Biochemist: What is the target, and where does the binder sit on it?

Structural biologist: It is the molybdopterin synthase sulfur carrier subunit from Synechococcus. The binder, a nanobody, is modelled against a surface where strands, loops and a helix meet.

Biochemist: Here are the sequences, each numbered sequentially rather than by an antibody scheme.

Target: MTTATVRVLLFGRLREEHGWRERRVELPRPATTAAQLQEALGIHCPGLRWAVNQDFAPPDHLLQPDDELAFLPPITGG

Starting nanobody: QVQLVESGGGLVQAGGSLKVSCAASGRDFVFLAMAWFRQAPGKEREFVSGIRVSGDTNYADSVKGRFTISRDNTKNTVSLQMDSLKPEDTAVYYCAATLEVSDDRSSEKKYDYWGQGTQVTVSS

Predicted structure:
Amino acid sequence: MTTATVRVLLFGRLREEHGWRERRVELPRPATTAAQLQEALGIHCPGLRWAVNQDFAPPDHLLQPDDELAFLPPITGG
Amino acid sequence: QVQLVESGGGLVQAGGSLKVSCAASGRDFVFLAMAWFRQAPGKEREFVSGIRVSGDTNYADSVKGRFTISRDNTKNTVSLQMDSLKPEDTAVYYCAATLEVSDDRSSEKKYDYWGQGTQVTVSS
């Protein structure tokens, strides 16, 4: 079973809440979705959006080796 | 959050064997890189062994050939089989985990989650 890594980026308040802005994470299986990785990282944010390689993506998007997955909190008047 | 609980520590005679285990809960275990560290009285905590998500293992020189790390993704556990035990292996053994890939797997500051430790005592 070939294992791949992805680069995870946090934006906005997620950086402060988690204490990092970028991490490389090893995928346990080929059919790992953005939502599965989000849950494993413990990221919980109402209105969260995902971007894969700088394009918005649904939570069921299948991650590929070397993908860049960004977690984008909603932009609201604060 | 990830919770790590070690078990299996105890008293064993030099030359004997012991297996310590670490149960993980709270997150999808298959994403975690796992490691064992140990701390003897009056010494700094030191790396013992690690196992990546891929199954790749590494060992401190002092334990190579005597210790074997393994993981069981169906039981959410990581284990350390310790053979040919010596009195200098006496320590509290800690389980540690991270979601991050790192080139420096022996640094304790690369690990986000830690157990409370289990005592291993090797008598001469």

How is each mutant judged?

Structural biologist: Every structure and outcome comes from computational prediction, with nothing measured in a lab. Each mutant is made from the best design so far, the working design, and compared with it.

Biochemist: What does p.Leu99Thr do in the nanobody's CDR3?

Structural biologist: It outperforms the starting sequence in silico and becomes the working design. Leu99 rests against Ala40 and Leu41 of the target's helix. Threonine keeps the Leu41 contact and adds a hydrogen bond to target Arg23, while binder Ser54 comes to touch target Thr3. With both a methyl and a hydroxyl, threonine probably suits this border between nonpolar and charged surface.

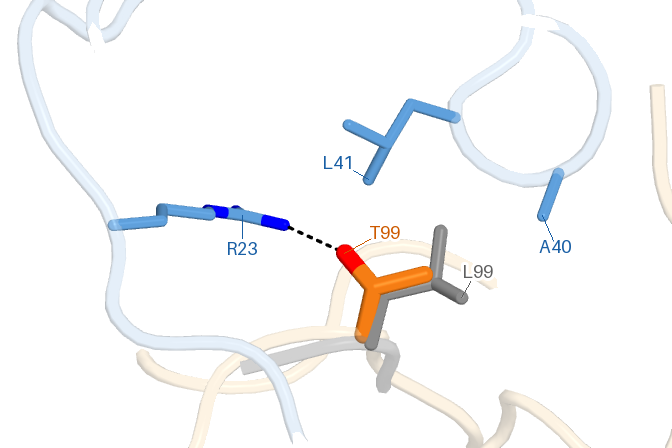
The p.Leu99Thr substitution, with the old side chain in gray, the new one in orange, and target Arg23, Ala40 and Leu41 in blue. Only one of the repeated predictions is pictured each time, with dashes for its possible hydrogen bonds; the text counts only contacts that most of the models share.

Biochemist: And p.Val53Tyr, in CDR2?

Structural biologist: Predicted affinity decreases sharply, so valine stays. Val53 lies against target Glu26 and Pro28 and makes a backbone hydrogen bond to Glu26. The mutant cannot be placed reliably on the target, so its contacts are unknown. The ring may be too large for this spot.

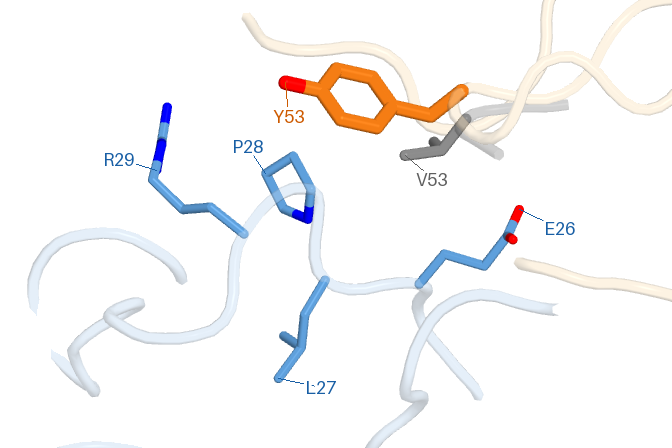
The p.Val53Tyr mutant laid onto the working design's pose, beside target Glu26, Leu27, Pro28 and Arg29.

Biochemist: How about the neighbouring position, with p.Arg52Ile?

Structural biologist: That is predicted to be very damaging, and it is dropped. Arg52 forms a salt bridge with target Glu26 in the starting model, though in the working design it only leans on that residue. Isoleucine yields no trustworthy complex. Losing a positive charge near the glutamate could matter, but the modest contact does not explain so large an effect.

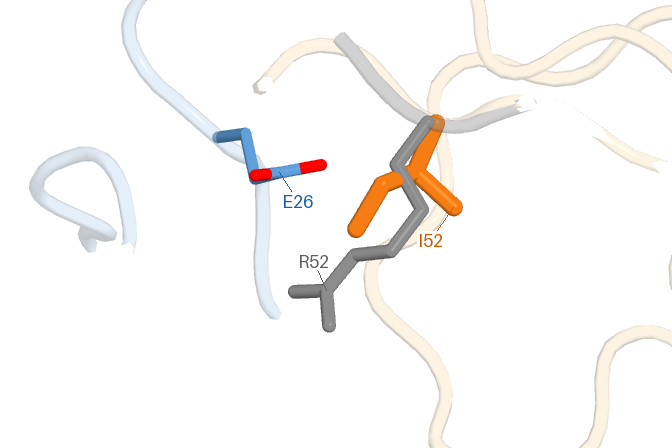
The p.Arg52Ile mutant superimposed on the working design's pose, with target Glu26.

Biochemist: What happens with p.Val53Leu?

Structural biologist: It underperforms badly in silico, and Val53 remains. Valine's fit against target Glu26 and Pro28 gives way to an uncertain binding arrangement. Since leucine is also hydrophobic, I infer that this position depends on valine's compact, beta-branched shape.

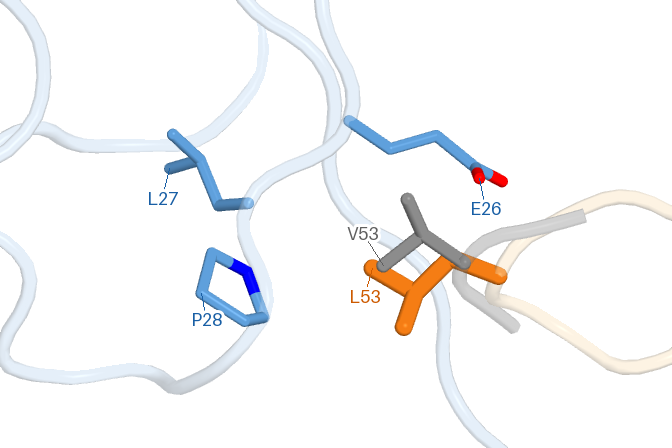
A close-up of p.Val53Leu with target Glu26, Leu27 and Pro28.

Biochemist: How does p.Val101Tyr fare in CDR3?

Structural biologist: Predicted affinity increases greatly, and Tyr101 joins Thr99 in the working design. Val101 makes a backbone-to-backbone hydrogen bond with target Arg24 and touches Arg24, Val25 and Glu26. Tyrosine keeps all of that except the Val25 contact, and extends to target Thr3 and Thr5. Its broad ring probably helps by covering more of the strand surface. Elsewhere, binder Arg27 gains a hydrogen bond to the backbone of target Leu41, and binder Ser54 leaves target Thr3.

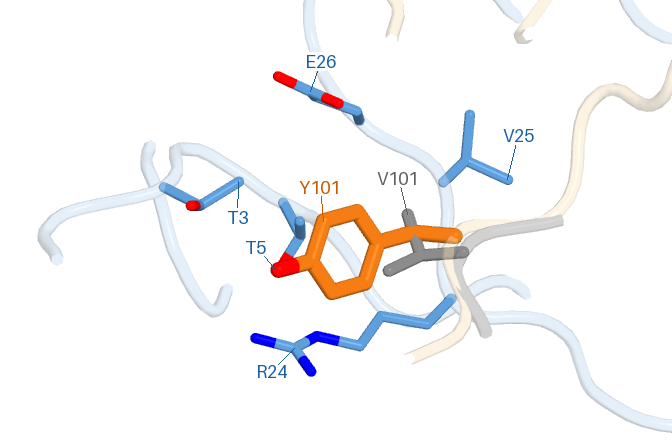
The p.Val101Tyr substitution with target Thr3, Thr5, Arg24, Val25 and Glu26.

Biochemist: What about p.Phe31Asp, in CDR1?

Structural biologist: It is predicted to be very harmful and is not kept. Phe31 covers a largely nonpolar patch formed by target Pro28, Thr32, Leu37 and Ala40. With aspartate, the prediction settles on no dependable placement. A short, charged side chain would probably leave the patch uncovered and be costly to take out of water.

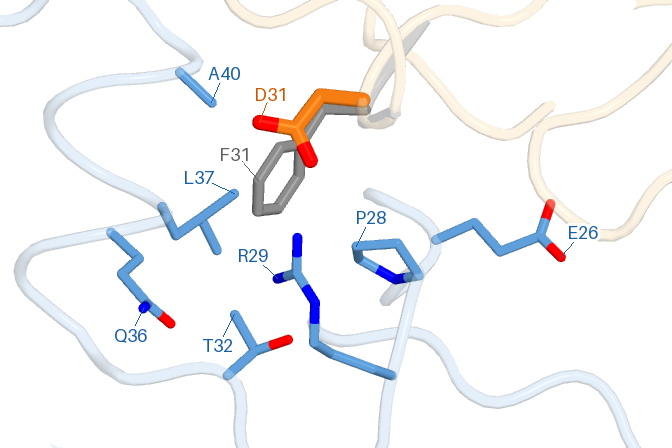
The p.Phe31Asp mutant laid onto the working design's pose, among target Glu26, Pro28, Arg29, Thr32, Gln36, Leu37 and Ala40.

Biochemist: With Tyr101 present, what does the reversion p.Thr99Leu do?

Structural biologist: It underperforms in silico, so Thr99 stays. Leucine still touches target Leu41 but cannot make threonine's hydrogen bond to target Arg23. Binder Arg27 also loses its bond to the Leu41 backbone. Threonine is thus preferred in both backgrounds, which supports a role for its hydroxyl.

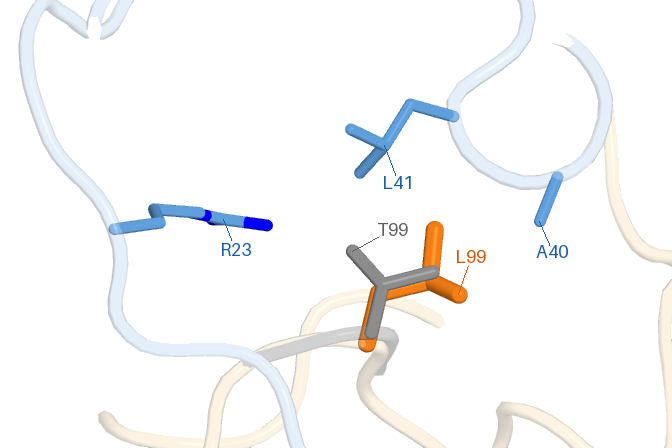
A close-up of p.Thr99Leu with target Arg23, Ala40 and Leu41.

Biochemist: And p.Asp112Asn, further along CDR3?

Structural biologist: Predicted affinity decreases, and aspartate is retained. Asp112 forms a salt bridge with target Arg23, whereas asparagine only grazes it. The two side chains are nearly the same size, so the lost charge is the likely cause.

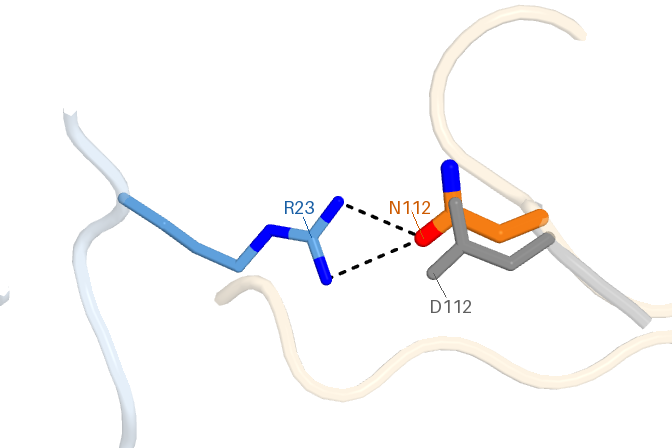
The p.Asp112Asn substitution beside target Arg23.

Biochemist: What comes of p.Ser54Tyr, in CDR2?

Structural biologist: This substitution is predicted to be highly damaging and is set aside. Ser54 hydrogen-bonds to target Glu26 through both backbone and side chain. Tyrosine instead lies against target Thr3, Leu27 and Pro28 and bonds to the Leu27 backbone. Binder Asp28 gains contact with target Ala40, and binder Val53 a backbone hydrogen bond to Glu26, but binder Arg27 loses its hold on Ala40 and its bond to the backbone of target Leu41. The new contacts apparently do not make up for those displaced.

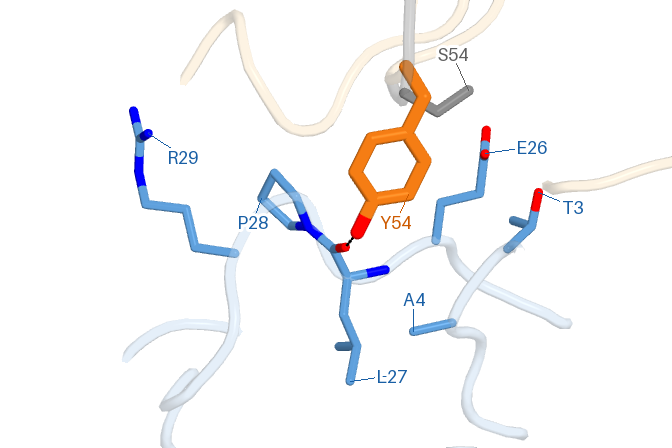
A close-up of p.Ser54Tyr with target Thr3, Ala4, Glu26, Leu27, Pro28 and Arg29.

Biochemist: How does p.Tyr101Ser compare?

Structural biologist: It underperforms the working design in silico, so tyrosine stays. Serine preserves the backbone hydrogen bond with target Arg24 and touches Arg24 and Val25, but does not reach target Thr3, Thr5 or Glu26. Valine, serine and tyrosine all make that backbone bond, so tyrosine's advantage seems to lie in the reach of its side chain.

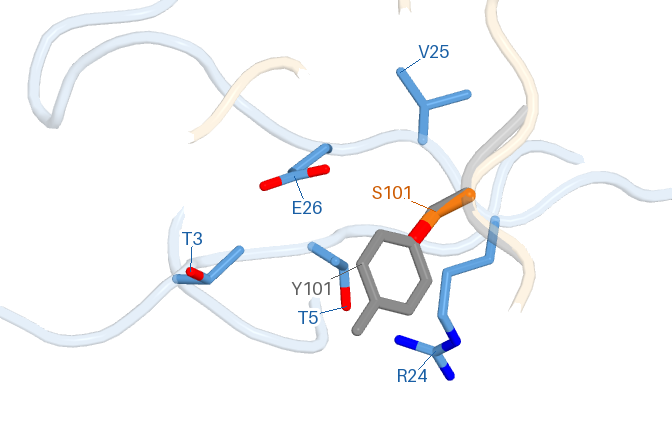
The p.Tyr101Ser substitution with target Thr3, Thr5, Arg24, Val25 and Glu26.

Biochemist: What is the prediction for p.Asp112Tyr?

Structural biologist: It is predicted to be harmful, and Asp112 remains. Tyrosine rests against target Arg23 without a salt bridge. Binder Arg27 also loses its hydrogen bonds to the backbone of target Ala40 and Leu41, along with its packing against Leu41. Taken with the asparagine mutant, this suggests that touching Arg23 from here is no substitute for pairing with its charge.

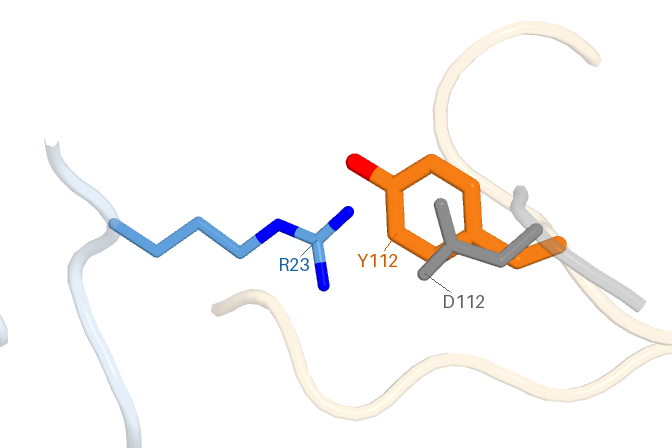
A close-up of p.Asp112Tyr with target Arg23.

Biochemist: And p.Val53Pro?

Structural biologist: Predicted affinity decreases, though less steeply than with tyrosine or leucine, and valine is kept. Proline still meets target Glu26 but loses Pro28, and binder Tyr101 slips away from Glu26. A compact residue may be easier to accommodate here than a larger one, even when it fails to reproduce valine's fit.

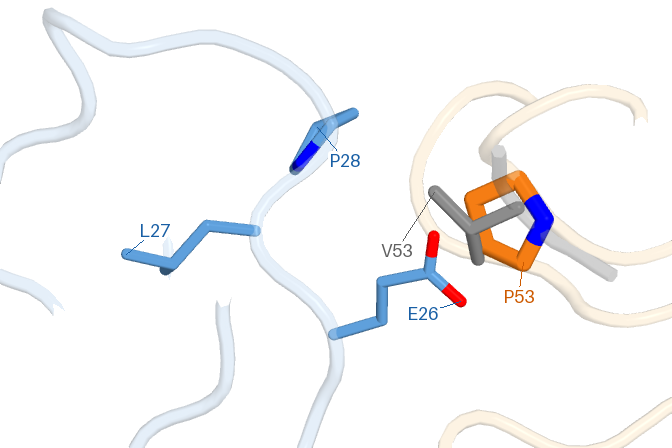
The p.Val53Pro substitution beside target Glu26, Leu27 and Pro28.

Biochemist: What does p.Ser54Phe do?

Structural biologist: It underperforms by a wide margin in silico, leaving the working design unchanged. Phenylalanine has no hydroxyl to replace serine's side-chain bond to target Glu26, and the modelled complex is too uncertain to read contacts from. Both aromatics fare poorly here, so the position probably calls for something small and polar.

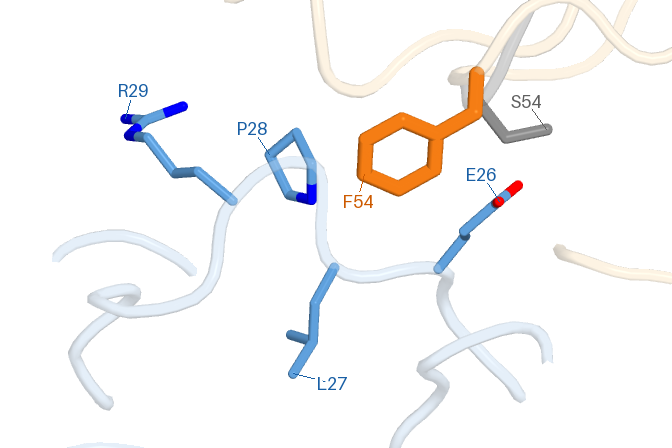
A close-up of p.Ser54Phe with target Glu26, Leu27, Pro28 and Arg29.

Biochemist: How about p.Phe31Leu?

Structural biologist: Predicted affinity decreases greatly, so Phe31 stays. Leucine still touches target Pro28, Leu37 and Ala40, exchanging Thr32 for Leu41, while binder Arg27 loses its hydrogen bond to the Ala40 backbone. Those shifts hardly explain the size of the loss. The flat aromatic ring may fill the patch in a way that leucine cannot.

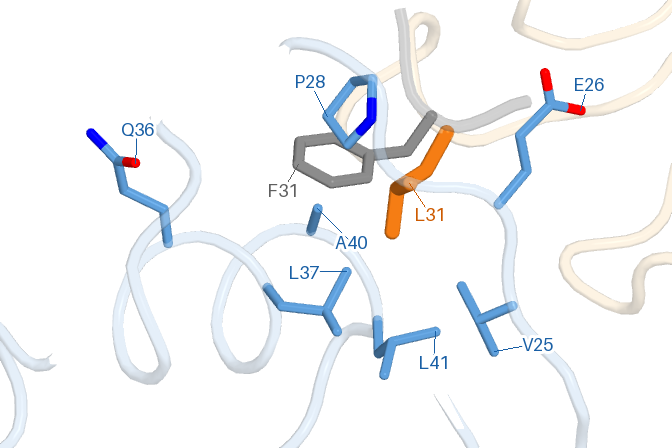
The p.Phe31Leu substitution among target Val25, Glu26, Pro28, Gln36, Leu37, Ala40 and Leu41.

Biochemist: What happens with p.Glu100Gln, in CDR3?

Structural biologist: It is predicted to be tolerated, with essentially no change, and the working design keeps Glu100. Glutamate lies along target Arg23 and forms a salt bridge with it, while glutamine retains only the packing. This charge seems more dispensable than that of binder Asp112. Binder Arg27 also loses its bond to the backbone of target Ala40 and its packing against Ala40 and Leu41, which cautions against blaming Arg27 for other mutants' losses.

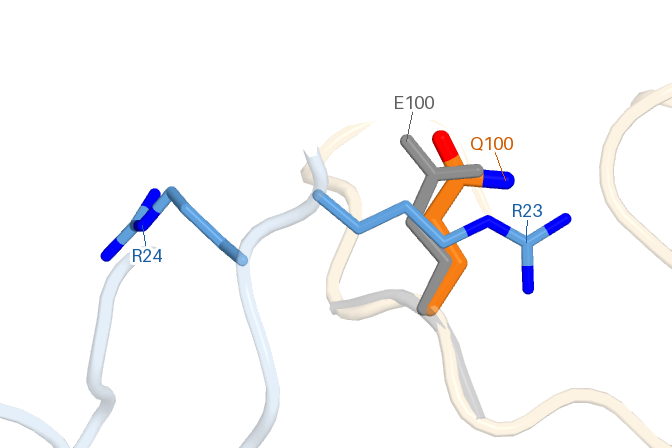
A close-up of p.Glu100Gln with target Arg23 and Arg24.

Biochemist: And p.Val30Thr, in CDR1?

Structural biologist: It is predicted to be advantageous and enters the working design. Val30 sits against target Pro28. Threonine, similar in shape, keeps that contact and adds a hydrogen bond to target Arg29. The gain plausibly comes from picking up a polar partner without giving up the fit.

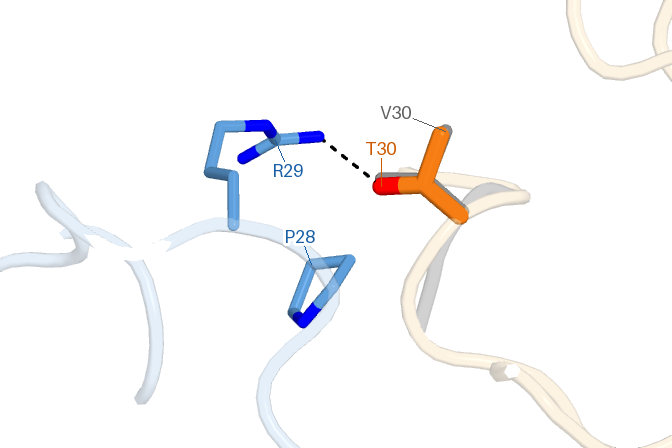
The p.Val30Thr substitution beside target Pro28 and Arg29.

Biochemist: Which design comes out best overall?

Structural biologist: The one carrying p.Val30Thr/p.Leu99Thr/p.Val101Tyr. It far outperforms the starting nanobody in silico, and its interface is predicted with confidence, although whether it really binds is unknown.

Its sequence is: QVQLVESGGGLVQAGGSLKVSCAASGRDFTFLAMAWFRQAPGKEREFVSGIRVSGDTNYADSVKGRFTISRDNTKNTVSLQMDSLKPEDTAVYYCAATTEYSDDRSSEKKYDYWGQGTQVTVSS

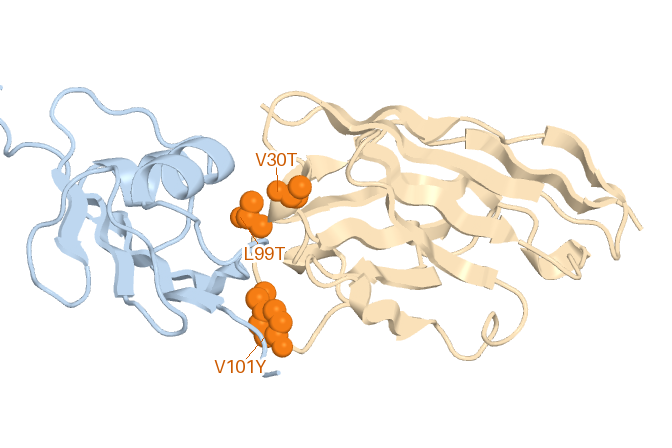
The whole final complex, with the target in pale blue, the binder in pale orange, and the side chains that differ from the start as orange spheres.

Biochemist: So what does this target want from a binder?

Structural biologist: The predictions favor aromatic rings at binder positions 31 and 101: phenylalanine over the target's Pro28, Thr32, Leu37 and Ala40 patch, and tyrosine across its strands, with a backbone bond to target Arg24. Near target Glu26, they favor a compact valine at binder position 53 and a small, hydrogen-bonding serine at 54. They also prefer arginine to isoleucine at 52, though its role is unclear.

Around the target's arginines, they favor threonine at binder positions 30 and 99, where it can both pack and hydrogen-bond, and a negative charge at 112 facing target Arg23. The charge at binder position 100 appears optional. The changes they disfavor are larger side chains or proline at 53, aromatics at 54, neutral residues at 112, and loss of the ring at 31 or 101.